# Substitutions in a minibinder designed against BkdR

The site on BkdR, a bacterial transcriptional regulator of the isoleucine and valine catabolism operon, posed a mixed chemical problem. An exposed strand offered backbone hydrogen bonds, while the helical surface beside it interspersed nonpolar side chains with charged and polar ones. An 84-residue minibinder had to accommodate both. All structures and binding effects described here were model predictions, and experiments might show otherwise.

Target sequence: MHLLEEQGVIDGYVALLNPAAVDLRFTAFVRITLERQDKATVEHFAKEMEKAPEVLECHLMAGSYDYLLRVTVRDLDDYQRFQMETLTKIKGIRNVETEIPLKRIKQTTRLPI

Starting binder sequence: GASRRRLRLEATAPGLGGYRQTMTFYLLEDEVVDLLEQLFASYAKHRKNPADRRYGENFLDGVEKALPERFREDFARIRRKYEQ

The binder's second strand paired with the target from R94 to I100, and its first helix lay against target L76, D77 and Q80. Each mutant was made from, and compared with, the best design up to that point, called the working design. All substitutions were in the binder.

## T to V at position 24

With T to V at position 24, the mutant ranked far worse. The threonine, in the pairing strand, had formed backbone hydrogen bonds with target T98 and I100 and rested against E99. Valine kept the branched shape without the hydroxyl, yet no reliable binding pose emerged. The contacts did not explain so large an effect, and the starting design was kept.

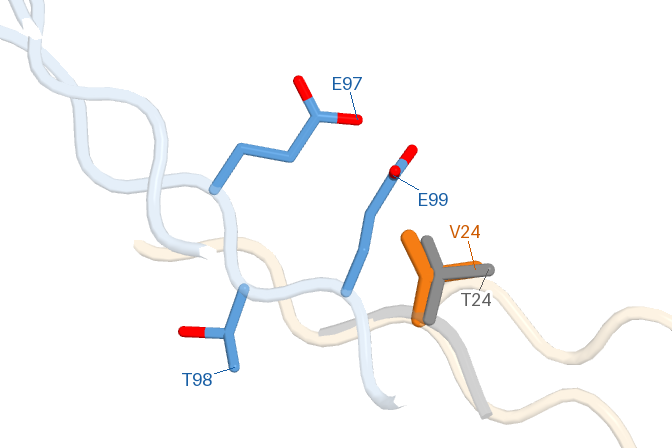
T to V at position 24 near target E97, T98 and E99, with the old side chain gray, the new one orange and target residues blue. Dashes in these pictures mark polar contacts in a single prediction; the text goes by what most predictions agree on, which may be fewer bonds.

## Y to D at position 26, L to F at 39 and S to A at 42

Combining Y to D at position 26, L to F at 39 and S to A at 42 greatly reduced predicted binding. Binder Y26 had hydrogen-bonded to target E99 and covered P101 and L102. In the first helix, L39 had touched target L76, and S42 had hydrogen-bonded to target D77. The mutant could not be placed with confidence and was dropped. Losing a ring and two hydroxyls may have mattered, but the substitutions could not be judged separately.

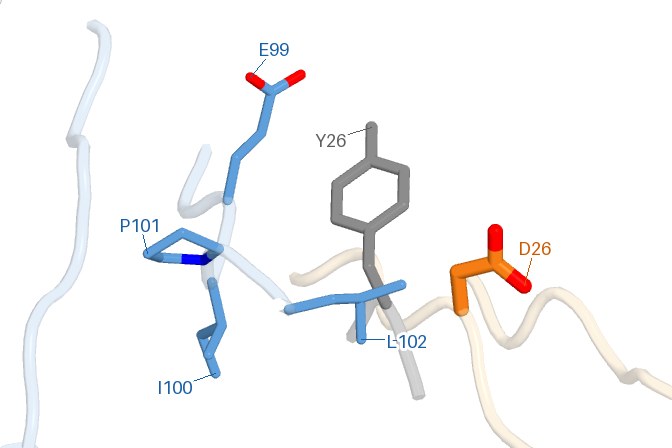
Y to D at position 26 beside target E99, I100, P101 and L102.

## T to E at position 22

T to E at position 22 ranked far worse and was discarded. The threonine had paired through its backbone with target V96 and T98, its side chain lying against E97. The mutant's pose was uncertain. Glutamate plausibly both weakened the strand, which favors β-branched residues, and repelled target E97.

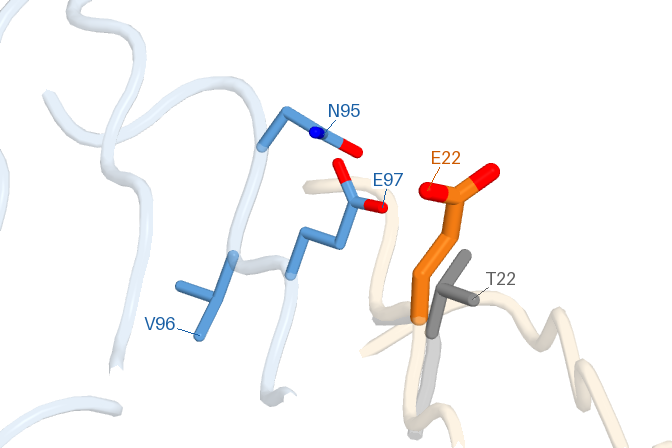
T to E at position 22 near target N95, V96 and E97.

## L to M at position 39

Predicted binding was reduced by L to M at position 39, so leucine stayed. It had made a nonpolar contact from the first helix to target L76, whereas the mutant gave no dependable pose. Methionine is also nonpolar, but its flexible, unbranched chain may have fitted less snugly.

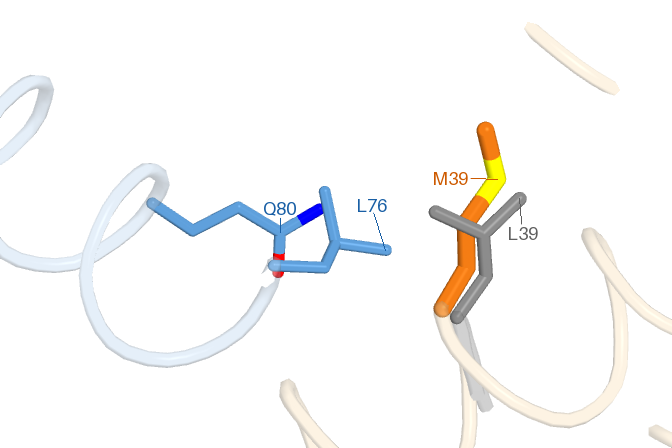
L to M at position 39 near target L76 and Q80.

## T to Q at position 22

The mutant with T to Q at position 22 ranked worse and was not kept. Glutamine preserved the backbone bonds to target V96 and T98 and the contact with E97, so no lost contact accounted for the result. The milder penalty than with glutamate was consistent with a cost for losing threonine's branching and a further cost for negative charge.

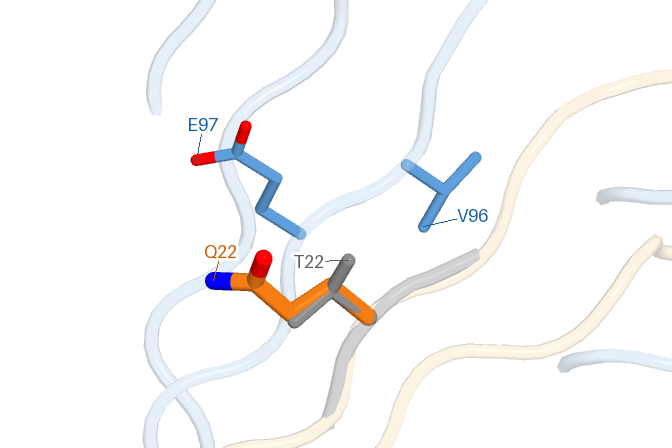
T to Q at position 22 beside target V96 and E97.

## F to M at position 25

After F to M at position 25, predicted binding was sharply reduced. The phenylalanine had reached from the pairing strand to both L76 and I100 of the target, bridging helix and strand. With methionine, the binder's placement became uncertain. A broad, rigid ring probably filled this nonpolar space better, and it was retained.

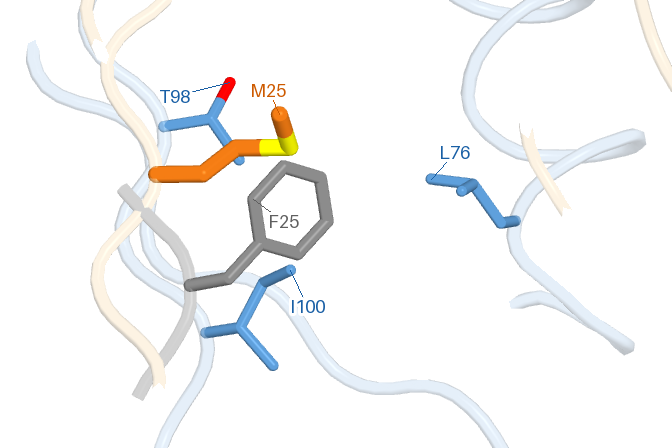
F to M at position 25 among target L76, T98 and I100.

## R to I at position 20, Y to M at 26 and L to M at 35

Together, R to I at position 20, Y to M at 26 and L to M at 35 ranked far worse. Binder R20 had made backbone bonds with target R94 and V96, Y26 had spanned target E99 to L102, and L35, in the first helix, had only grazed target L76. No trustworthy pose remained, and the mutant was set aside. Removal of the tyrosine was a plausible cause but was not isolated.

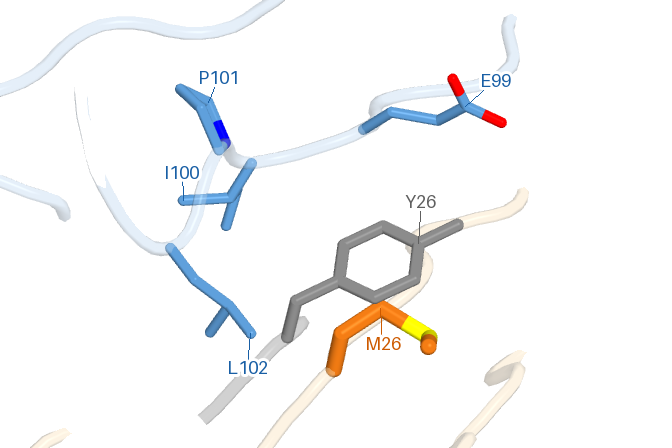
Y to M at position 26 beside target E99, I100, P101 and L102.

## Y to F at position 19, Y to D at 26 and H to Y at 46

Predicted binding was reduced in the mutant carrying Y to F at position 19, Y to D at 26 and H to Y at 46. Binder F19, in the pairing strand, kept the contacts with target T88, I93, R94 and V96 and added L87. Y46, in the first helix, lay against target D77 and M84, which histidine had only brushed.

Binder D26, however, touched only target L102, losing the contacts with E99, I100 and P101. Binder T24 also lost its backbone bond to target I100, and binder L28 left target L102. This end of the strand pairing seemed to have loosened, perhaps outweighing the gains. The starting design remained in place.

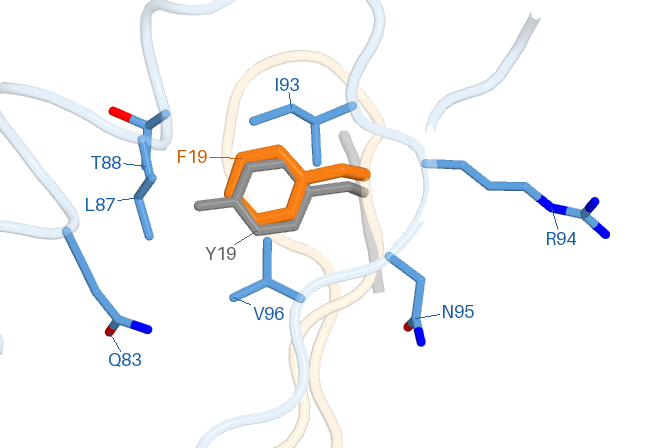
Y to F at position 19 among target residues including L87, T88, I93, R94 and V96.

## D to Y at position 52

D to Y at position 52 improved predicted binding. The aspartate, in the second helix, had scarcely reached target M84, whereas tyrosine rested against both M84 and Q80. An aromatic ring probably suited the exposed methionine better than a short, charged group. This mutant became the working design.

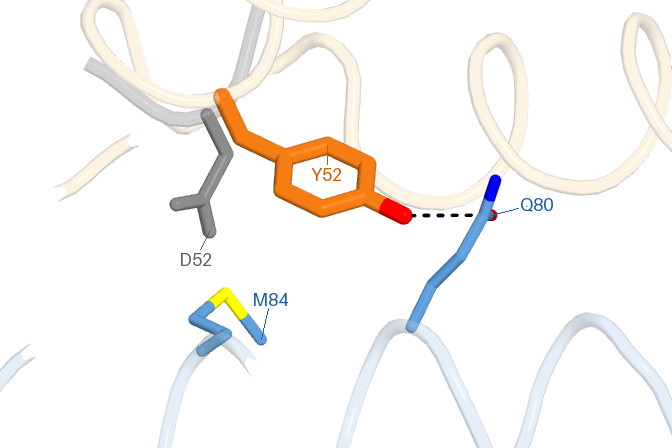
D to Y at position 52 near target Q80 and M84.

## R to F at position 20

R to F at position 20 left predicted binding essentially unchanged. In the working design, the arginine had hydrogen-bonded to target N95 and paired with the backbone of R94 and V96. Phenylalanine kept only the V96 pairing, and binder Y52 lost contact with target Q80. These interactions apparently contributed little on balance, and arginine was kept.

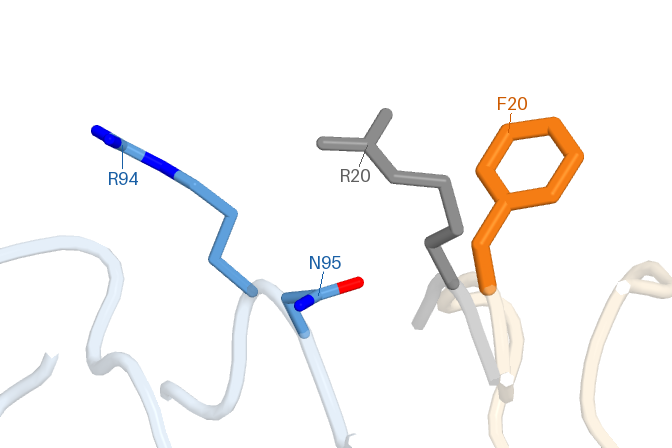
R to F at position 20 beside target R94 and N95.

## T to V at position 24, H to Y at 46 and G to F at 56

The combination of T to V at position 24, H to Y at 46 and G to F at 56 ranked better and became the working design. Binder V24 reproduced the threonine's contacts with target T98, E99 and I100. Y46 traded histidine's hydrogen bond to target D77 for packing against M84. F56 reached from the second helix to target Q80 and M84, where glycine had made no lasting contact. Binder Y52 lost its packing against target Q80, and binder S42 its packing against target D77.

The rings gathered around target M84 offered a likely explanation, although no substitution could be credited individually. Valine's very different outcome alone in the starting design suggested that its effect depended on the surrounding sequence.

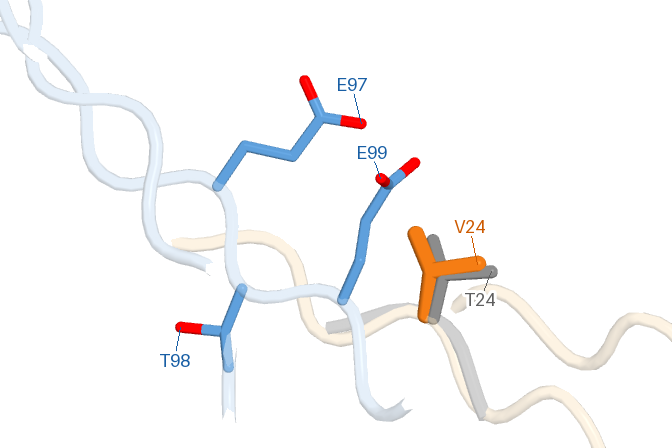
T to V at position 24 near target E97, T98 and E99.

## Y to H at position 52

With Y to H at position 52, the ranking was about the same. Histidine lay against target M84 as tyrosine had, suggesting that a smaller ring sufficed once binder Y46 and F56 were present. The working design kept tyrosine.

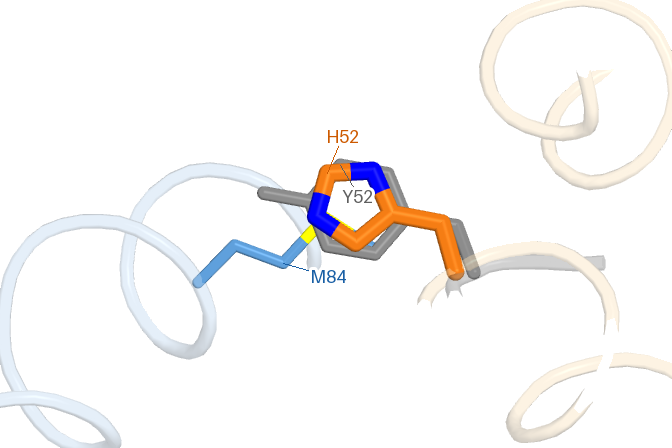
Y to H at position 52 beside target M84.

## Y to L at position 26 and L to Q at 39

Y to L at position 26, paired with L to Q at 39, reduced predicted binding. Of the tyrosine's contacts, binder L26 kept only target L102. Binder Q39 exchanged packing against target L76 for a hydrogen bond to Q80. Elsewhere, binder M23 reached target L76 and binder Y55 engaged target Q80.

Against these gains, binder V24 lost its backbone bond to target I100, binder R6 left target L102, and the salt bridge from binder K45 to target D77 disappeared. The loosened strand end resembled that seen with aspartate at 26, again pointing to the tyrosine without isolating it. Neither substitution was kept.

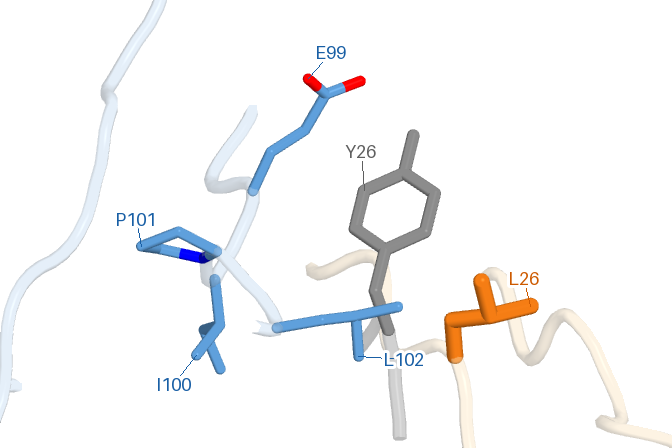
Y to L at position 26 beside target E99, I100, P101 and L102.

## R to Q at position 6

Predicted binding was about the same after R to Q at position 6. Both residues reached from the first strand to target L102, so the contact probably relied on side-chain carbons rather than charge. The working design was left as it was.

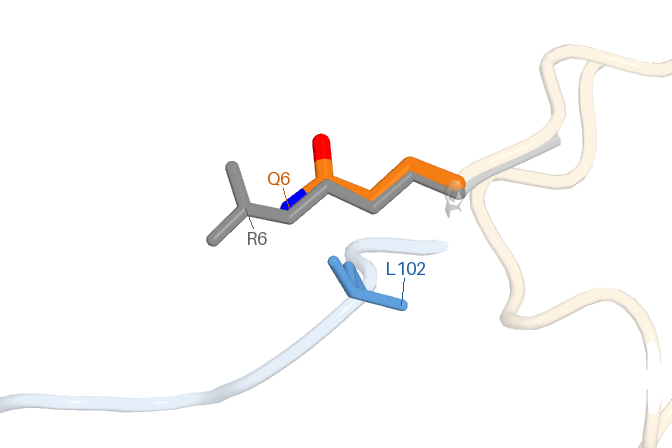
R to Q at position 6 beside target L102.

## L to Y at position 28 and G to A at 62

The mutant with L to Y at position 28 and G to A at 62 ranked better, and both were carried forward. Tyrosine, in the pairing strand, touched target L102 as leucine had. Position 62, in the second helix, made no persistent target contact before or after. The contacts left the gain unexplained, though the ring may have covered target L102 more fully, or alanine may have steadied the helix.

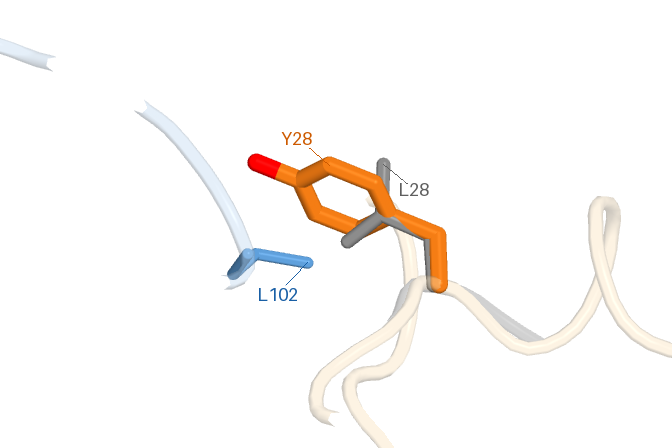
L to Y at position 28 beside target L102.

## L to P at position 16 and F to V at 56

L to P at position 16 together with F to V at 56 ranked worse and was not adopted. Proline kept the binder loop's contacts with target M84 and T88, but valine lost target Q80 and only skimmed M84. Binder F25 left target L76, binder S42 exchanged its hydrogen bond to target D77 for packing, and binder Y43 engaged target Q80. Valine was probably too short to replace the ring, although proline may also have strained the loop.

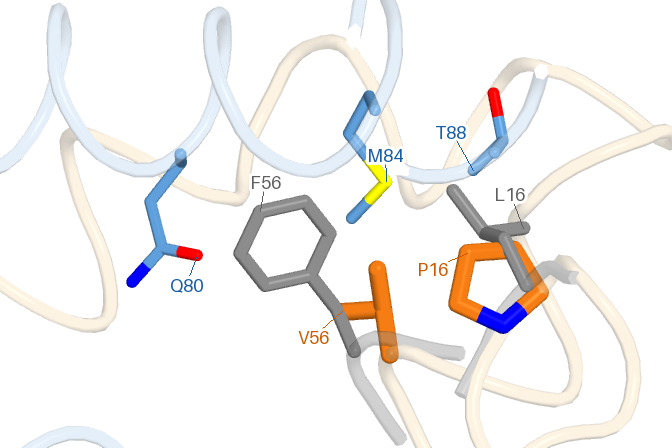
L to P at position 16 and F to V at 56 near target Q80, M84 and T88.

## The final design and the preferences of the site

The best design carried T to V at position 24, L to Y at 28, H to Y at 46, D to Y at 52, G to F at 56 and G to A at 62. It ranked far better than the start, with a confidently predicted interface.

Final binder sequence: GASRRRLRLEATAPGLGGYRQTMVFYLYEDEVVDLLEQLFASYAKYRKNPAYRRYFENFLDAVEKALPERFREDFARIRRKYEQ

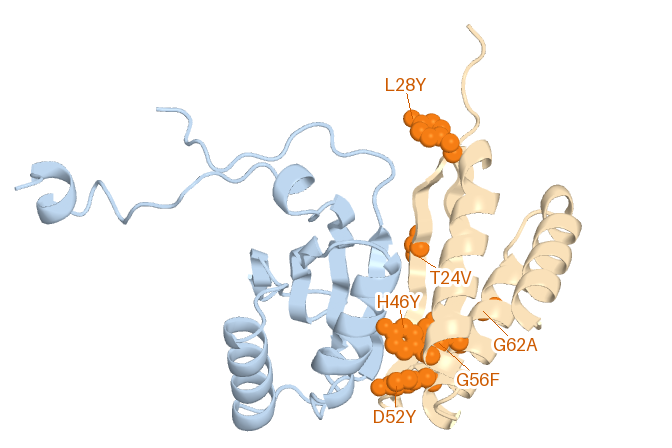
The final complex, with the target pale blue, the binder pale orange and side chains that differ from the start as orange spheres.

The predictions favored a continuous strand pairing, from binder positions 20 to 26, with target R94 to I100. Along it, they preferred threonine at 22 and phenylalanine at 25, the latter bridging target L76 and I100. Every mutant that replaced binder Y26 ranked worse, although each carried other substitutions. Binder Y19 covered target L87, I93 and V96 at one end of the pairing, and Y28 covered target L102 at the other.

On the helical surface, the predictions favored leucine at binder position 39 against target L76 and aromatic residues at 46, 52 and 56 around target M84, with direct evidence strongest for 52. Polar partners remained for polar groups: binder S42 and K45 for target D77, Y55 for target Q80 and Q21 for target Q83. Binder positions 6 and 20 each tolerated a replacement. The changes to avoid, as modelled, were negative charge opposite target E97, methionine at binder position 25 or 39 and, less certainly, loss of the rings at 26 and 56.